Side-chain changes in an antibody against a SnoaL-like protein

The target is a SnoaL-like domain-containing protein from Mycobacteriales.

Target sequence: MNATTTVAALLDAENVRDLRAMEQLLDPAVTFEMPFAPGGDMSVTGRDQLLALLSDSLDAENGTFVDWRLDVSALYETSTPGVVFAEYAAEAVTRFGMTYRQAYVARFSVRGGSVTWWREWFNPEPLAAVMSETA

Starting antibody Fv, with heavy (HC) and light (LC) chains each numbered sequentially: VH: DVQLQESGPGLVKPSQSLSLTCTVTGYSILSNDLWNWIRQFPGNELEWMGYIDLFGITSYNPSLKSRISITRDTSKNQFFLQLNPVTTEDTATYYCARMALNKIGRDYWGQGTLVTVSA VL: DIKMTQSPSLMSASPGEKVTMTCSASSSVSHMYWYQQKPRSSPKPWIYLTSNLQSGVPARFSGSGSGTSYSLTISSMEAEDAATYYCQQATYSPFTFGAGTKLEIK

Structure prediction before any mutation:
């Protein structure tokens, strides 16, 4: 599987909240980074830790978001083999009814059909607002 | 199942630093929850000390403002309390606790660890 | 800081009696949290978001209230319910606890 196909599959799995499919596309030692996370630069190392974070957000029964959609508008191959950029947007609703709208730019590194590095840039304010909500 | 466990020295001298670790098992601290430190004084008064959240953002009780630091190590699934300097008035049982956000869910407290501050 | 006043500070009840204890906040809060503590044990989360029972809490417990006035009720006292109960607000930082109501079996 080439790099753009791998990234497209990962984002499609996220769009339908198929965490098992995402697991198959993530390297066991994957690094996930959010340079503009609400508290500043944040990273998660390891597939198990990343899946725990994703499950807390996206799990259909227990996750923060009861409705989650991604729209991938562009995938860009780069001159560096295995490195792909993507533009995508999220539209979601939390369990307490708050709407989340976000636009992302992300850089992916892919090796052997698995994502080894995922760096995601986004506006922290929409995420901070919905993640601090209580009932 | 989910467990929180406090660890650290039970005896600290005045003017020194108190450092405690909360080790979380069965659940990831990379979750949309508040990871709190609370203490209970002799005489049973409870005081919320502060929390650290998913993004590493902290909130502290103003009564402790210049003395408290809460940090974490997500790779070890641990979060930490540092209180510096301490006095004998900081003698208490210290608890770490999870408070759920954005979901109907169970909250958890550790068993607590007694810290005595004594010359 | 929001002051939490629990009343009464001490009460007794016979098995089968209805028990009600109160928690007043000095300013309006969105919800109330309750904890049960027995001697030599940690406080246990008991009621969250005003009226929801934590897992394993007997159905005879209930919570109610809004604004500045909240209560915990035991519909029929059992010997195992003898404990100290604390209320807590988590609407505004710093989070604050009440001083507790000690409930004894008679």
């Amino acid at each position: 599987m080439n790099a753009t196909t791998t990234v497209a599959a990962l984002l499609d799995a996220e769009n339908v909240r198929d965490l098992r499919a995402m697991e198959q596309l993530l390297d066991p030692a994957v690094t996930f980074e959010m340079p503009f996370a609400p508290g500043g630069d944040m990273s998660v190392t390891g597939r198990d830790q990343l899946l725990a974070l994703l499950s807390d957000s996206l799990d259909a029964e227990n996750g923060t978001f009861v409705d989650w959609r991604l729209d991938v508008s562009a995938l860009y191959e780069t001159s560096t083999p295995g490195v792909v950029f993507a533009e995508y947007a999220a539209e979601a609703v939390t369990r307490f009814g708050m709407t989340y709208r976000q636009a992302y730019v992300a850089r992916f590194s892919v090796r052997g059909g698995s994502v080894t590095w995922w760096r995601e840039w986004f506006n922290p304010e929409p995420l901070a607002a919905v993640m601090s909500e209580t009932a | 199942d989910v467990q929180l466990q406090e660890s650290g020295p039970g005896l600290v001298k005045p003017s020194q630093s108190l450092s405690l670790t909360c080790t979380v098992t069965g659940y990831s601290i990379l979750s949309n929850d508040l990871w709190n430190w609370i203490r209970q004084f002799p005489g049973n008064e409870l005081e919320w000390m502060g929390y650290i959240d998913l993004f590493g953002i902290t909130s502290y009780n103003p009564s402790l403002k210049s003395r408290i630091s809460i940090t974490r190590d997500t790779s070890k699934n641990q979060f930490f309390l540092q209180l510096n300097p301490v006095t004998t008035e900081d003698t208490a049982t210290y608890y770490c606790a999870r408070m759920a956000l954005n979901k109907i869910g169970r909250d958890y407290w550790g068993q607590g660890t007694l810290v005595t501050v004594s010359a | 800081d929001i002051k939490m006043t629990q009343s009464p500070s001490l009460m007794s009840a016979s098995p089968g009696e209805k028990v009600t204890m109160t928690c007043s906040a000095s300013s309006s809060v969105s919800h109330m949290y309750w904890y049960q503590q027995k001697p030599r044990s940690s406080p246990k989360p008991w009621i969250y978001l005003t009226s929801n029972l934590q897992s394993g809490v007997p159905a005879r417990f209930s919570g109610s209230g809004s604004g500045t006035s909240y209560s915990l009720t035991i519909s029929s006292m059992e010997a195992e319910d003898a404990a100290t109960y604390y209320c807590q607000q988590a609407t505004y930082s710093p989070f604050t606890f009440g001083a507790g109501t000690k409930l004894e079996i008679k």

Every structure and binding effect described here is predicted by computation, and none is measured in a laboratory.

The first step changes HC Ile104 to Met in CDR-H3, and the design performs about the same in silico. Neither side chain keeps a consistent contact with the target, so exchanging these hydrophobic residues probably has little to affect. The starting design remains the current lead.

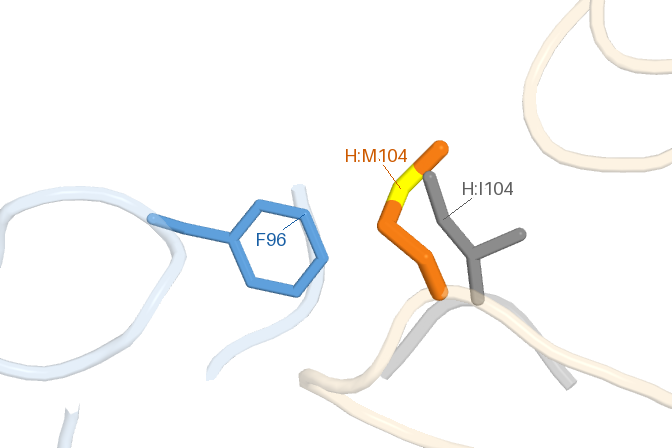
HC Ile104 to Met is shown with target Phe96, with the old side chain in gray, the new one in orange and the target in blue. Only one of the repeated predictions is pictured each time, with dashes for its possible hydrogen bonds; the text counts only contacts that most of the models share.

With HC Leu30 to Ala in CDR-H1, the modelled interface deteriorates sharply. Leucine rests against target Val44 and Gln49, whereas the alanine variant cannot be placed reliably on the target. A lone methyl group is probably too short to cover this patch, and leucine stays.

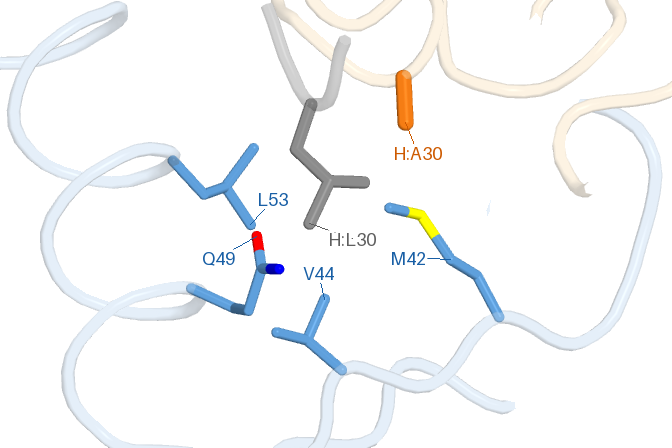
HC Leu30 to Ala is shown with target Met42, Val44, Gln49 and Leu53.

Changing HC Leu101 to Arg in CDR-H3 gives a design that outperforms the current lead in silico. Leucine lies against target Thr134, while arginine lies against target Ser132. A long, positive side chain may suit this polar stretch, which includes target Glu133, although no salt bridge appears. HC Arg101 is carried forward.

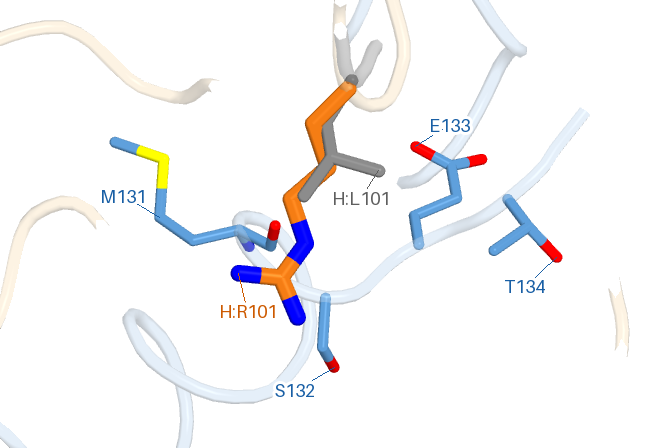
HC Leu101 to Arg is shown with target Met131, Ser132, Glu133 and Thr134.

The next step pairs HC Phe55 to Ser in CDR-H2 with HC Lys103 to Gly in CDR-H3, and it underperforms badly in silico. In the current lead, the phenylalanine meets target Pro38, Leu127 and Met131, and the lysine forms a salt bridge with target Asp56. The variant has no dependable binding geometry. Losing the hydrophobic contact, the charge pair or both could be responsible, and neither change is kept.

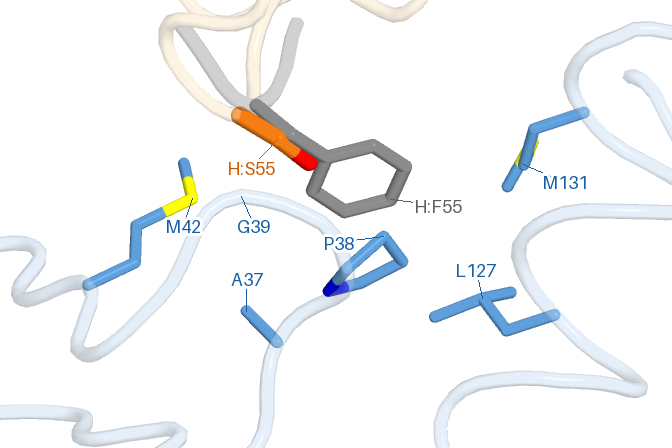
HC Phe55 to Ser, overlaid on the earlier design's pose, is shown with target Ala37, Pro38, Gly39, Met42, Leu127 and Met131.

When HC Tyr27 to Phe and HC Ser31 to Asn are made together in CDR-H1, the modelled interface deteriorates. Tyrosine grazes target Asp56, while phenylalanine makes no lasting contact. Asparagine sits against that aspartate just as serine does. HC Asp33 is no longer close to the like charge of target Asp56, which ought to help, so the contacts do not readily explain the result. Both changes are dropped.

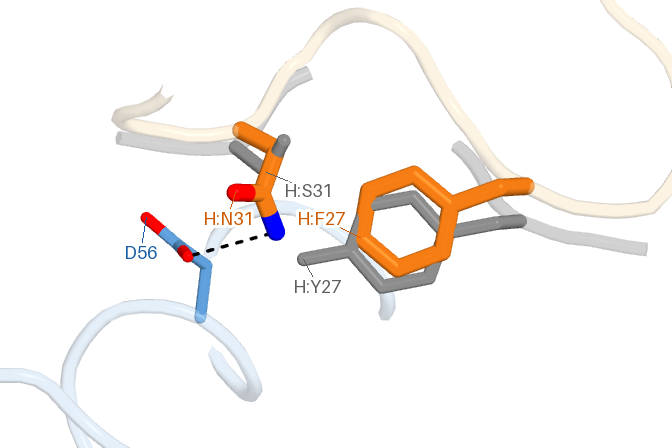
HC Ser31 to Asn and HC Tyr27 to Phe are shown with target Asp56.

Combining HC Leu30 to Lys with HC Arg101 to Glu underperforms by a wide margin in silico. The old residues touch target Val44 and Gln49, and target Ser132, respectively, but the variant's placement is too uncertain to assign contacts. Lysine brings a charge to a partly nonpolar patch, and glutamate might be repelled by target Glu133. Either could contribute, and the current lead stands.

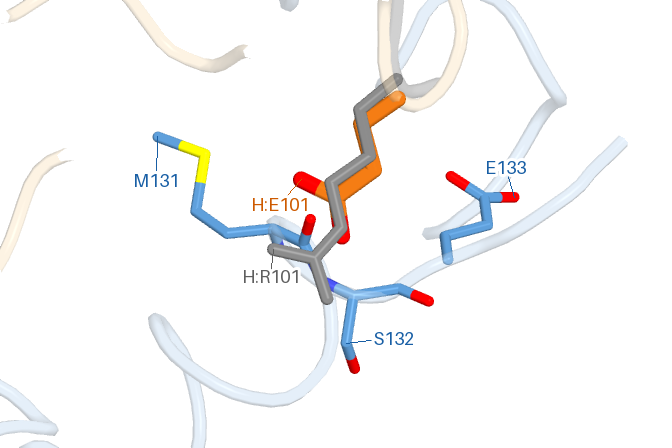
HC Arg101 to Glu, overlaid on the earlier design's pose, is shown with target Met131, Ser132 and Glu133.

Next come HC Tyr27 to Leu and HC Arg101 to His, and the modelled interface deteriorates greatly. Leucine loses the tyrosine's faint contact with target Asp56. Histidine stays against target Ser132 and adds a hydrogen bond to the backbone of target Met131. These contacts do not account for so large a decline, and they show that an extra hydrogen bond need not bring a better prediction. The pair is discarded.

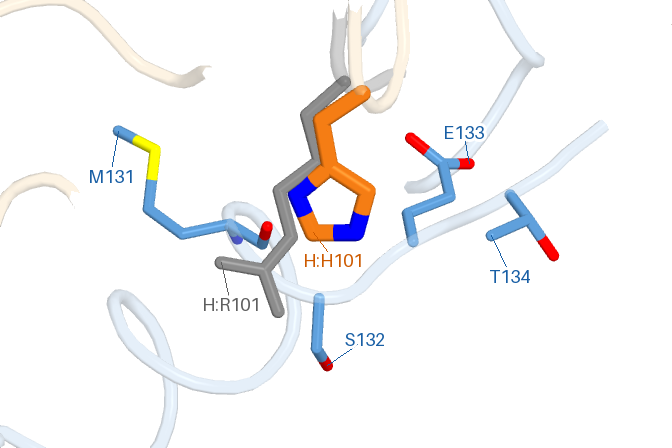
HC Arg101 to His is shown with target Met131, Ser132, Glu133 and Thr134.

A design carrying HC Asn32 to Met and HC Leu34 to His, both in CDR-H1, outperforms the current lead in silico. Asparagine touches target Met131 and hydrogen-bonds to its backbone. Methionine gives up that bond, keeps the backbone hydrogen bond to target Asp56, and spreads across target Asp56, Ser57, Thr64 and Met131. Histidine, replacing a leucine with no stable contact, now bonds to the target Met131 backbone. The pair may therefore divide the work, one supplying surface and the other a polar bond, but this step cannot apportion the credit.

Elsewhere, HC Tyr27 gains a hydrogen bond to target Asp56, HC Asp53 meets target Met131, and HC Leu54 reaches target Met42. HC Leu30, Arg101 and Asn102 lose their packing against target Val44, Ser132 and Phe96, respectively. Both changes join the current lead.

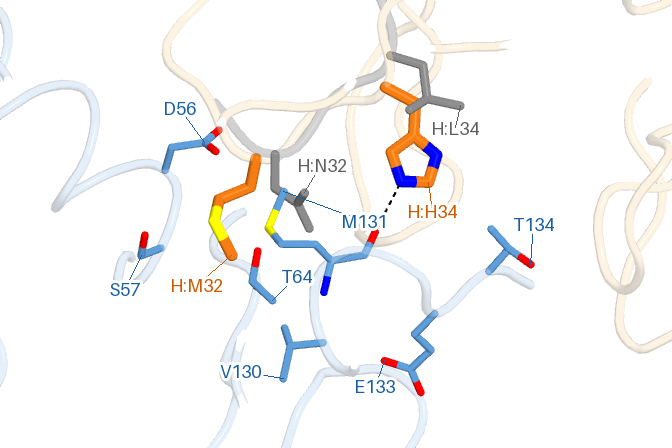
HC Asn32 to Met and HC Leu34 to His are shown with target Asp56, Ser57, Thr64, Val130, Met131, Glu133 and Thr134.

On changing HC His34 to Val, the modelled interface deteriorates severely. Valine's side chain cannot hydrogen-bond to the target Met131 backbone and finds no other regular partner. Contacts from HC Lys103 to target Asp56, HC Ile104 to target Arg95 and LC Ala90 to target Thr134 also go, although HC Thr74 gains a backbone hydrogen bond to target Gln49. This single change shows that histidine matters in this setting, plausibly because its bond steadies the surrounding loops. Histidine stays.

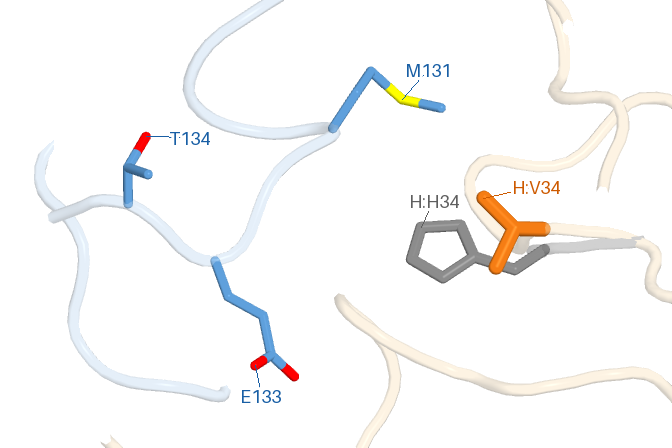
HC His34 to Val is shown with target Met131, Glu133 and Thr134.

Taken together, HC Tyr27 to Asn and HC Met32 to Leu underperform heavily in silico. Asparagine fails to replace the tyrosine's hydrogen bond to target Asp56. Leucine retains the backbone bond to that aspartate and still touches target Ser57, Thr64 and Met131, but no longer packs against the aspartate. HC Asn102 regains target Phe96. A looser fit around target Asp56 is a plausible cause, with either change implicated, and neither is retained.

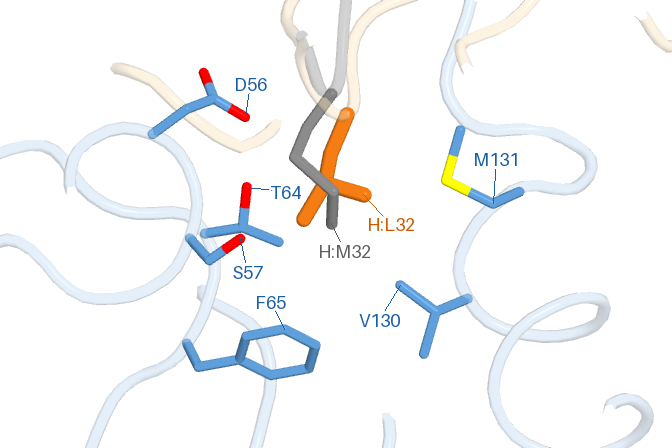
HC Met32 to Leu is shown with target Asp56, Ser57, Thr64, Phe65, Val130 and Met131.

After HC Ala100 to Tyr in CDR-H3, the modelled interface deteriorates. Alanine has no persistent contact, whereas tyrosine hydrogen-bonds to the target Val130 backbone and leans on target Met131. HC Met32, His34 and Arg106 gain contacts with target Phe65, Glu133 and Asn62, respectively. However, HC Met32 stops packing against target Asp56, and LC Ala90 and Thr91 lose their backbone hydrogen bonds to target Thr134. The bulky ring may displace more useful interactions than it creates, and alanine is kept.

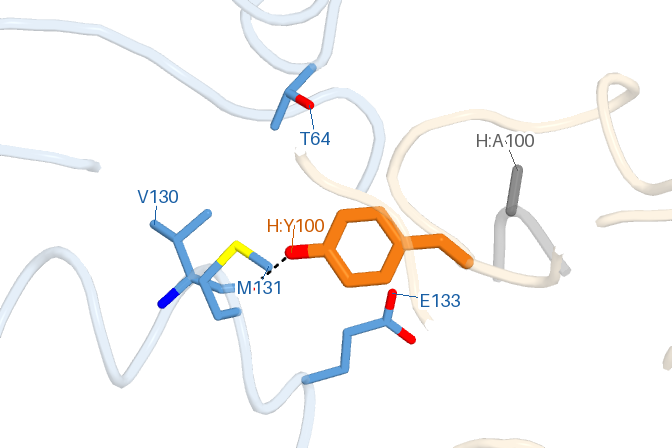
HC Ala100 to Tyr is shown with target Thr64, Val130, Met131 and Glu133.

The following step makes HC Leu54 to Ile in CDR-H2 and HC Ile104 to Leu in CDR-H3, and the design strongly underperforms in silico. HC position 54 still touches target Met42 and Leu53, and HC position 104 still touches target Arg95. HC Met32 loses its packing against target Asp56, while HC Asn102 picks up target Phe96. Altered branching may disturb the fit, but the contacts leave the size of the loss unexplained. The current lead is unchanged.

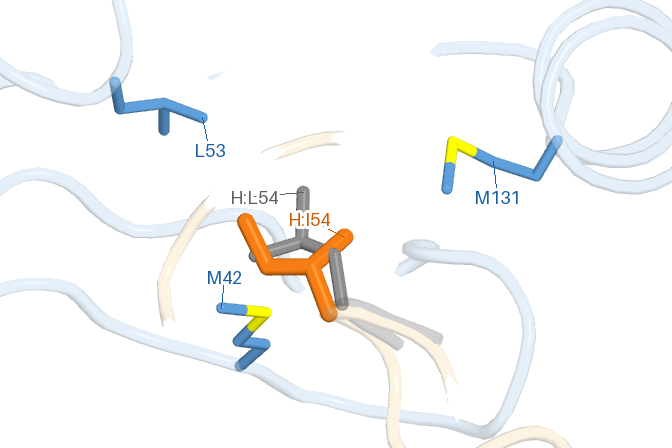
HC Leu54 to Ile is shown with target Met42, Leu53 and Met131.

With HC Phe55 to Glu alone, the modelled interface deteriorates drastically. The ring in the current lead sits among target Met34, Ala37, Pro38, Met42, Leu127 and Met131, and the glutamate variant finds no convincing position on the target. Burying a carboxylate in this nonpolar pocket would probably cost its hydration with nothing in return. That reading also fits the earlier variant containing serine here. Phenylalanine remains.

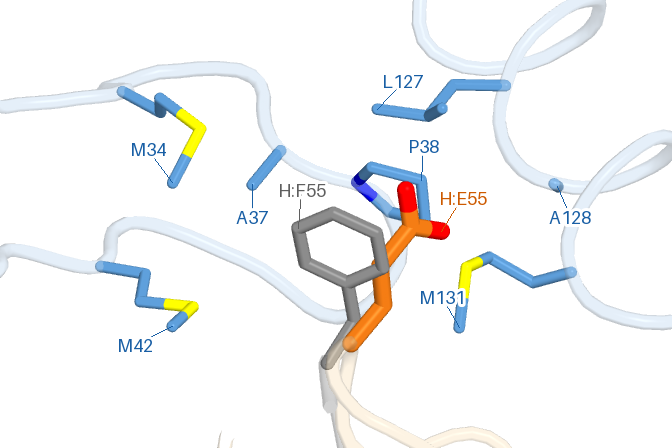
HC Phe55 to Glu, overlaid on the earlier design's pose, is shown with target Met34, Ala37, Pro38, Met42, Leu127, Ala128 and Met131.

When HC Leu30 to Ile is joined by LC Ser30 to Lys in CDR-L1, the modelled interface improves. By now the leucine only skims target Met42, Val44, Gln49 and Leu53, while isoleucine settles against target Gln49. Lysine turns serine's glancing contact with target Ala135 into closer packing. In addition, HC Ser28 gains a hydrogen bond to target Gln49, HC Met32 reaches target Leu53, and HC Leu54 reaches target Met131. A snugger fit at both sites may explain the gain, though neither change is tested alone. Both are kept.

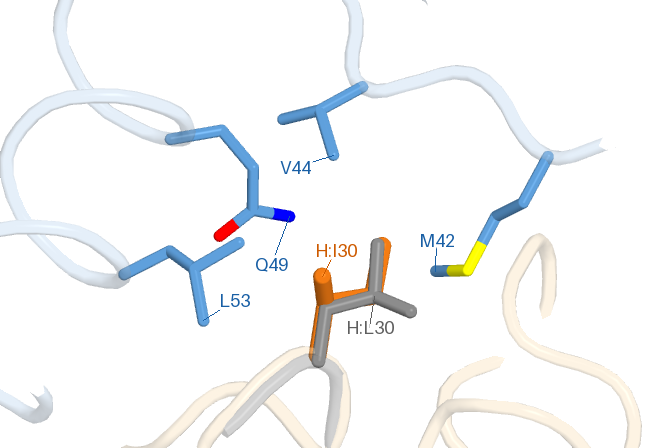
HC Leu30 to Ile is shown with target Met42, Val44, Gln49 and Leu53.

This design is the best overall. It carries HC Ile30, Met32, His34 and Arg101 together with LC Lys30, far outperforms the start in silico, and has a confidently predicted interface.

Final design: VH: DVQLQESGPGLVKPSQSLSLTCTVTGYSIISMDHWNWIRQFPGNELEWMGYIDLFGITSYNPSLKSRISITRDTSKNQFFLQLNPVTTEDTATYYCARMARNKIGRDYWGQGTLVTVSA VL: DIKMTQSPSLMSASPGEKVTMTCSASSSVKHMYWYQQKPRSSPKPWIYLTSNLQSGVPARFSGSGSGTSYSLTISSMEAEDAATYYCQQATYSPFTFGAGTKLEIK

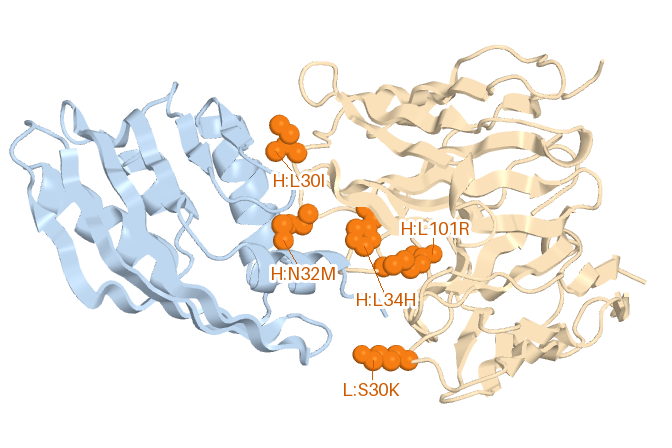
The whole final complex is shown with the target in pale blue, the binder in pale orange and the side chains that differ from the start as orange spheres.

Against this target, the predictions favor a hydrophobic center with well-placed polar contacts around it. Single changes give the clearest guidance: an aromatic ring at HC 55 for the nonpolar pocket around target Pro38, Met42 and Met131, histidine at HC 34 to bond with the target Met131 backbone, a sizeable aliphatic residue at HC 30 near target Gln49, and arginine over leucine at HC 101. Paired changes lend less certain support to flexible methionine at HC 32, tyrosine at HC 27, leucine at HC 54, isoleucine at HC 104, lysine at HC 103 opposite target Asp56, and lysine at LC 30 beside target Ala135.

The predictions disfavor an acidic side chain at HC 55, trimming HC 30 to alanine, and removing the hydrogen-bonding group at HC 34. They also favor leaving HC 100 small, since a bulky ring there adds contacts but comes with the loss of the LC backbone bonds to target Thr134.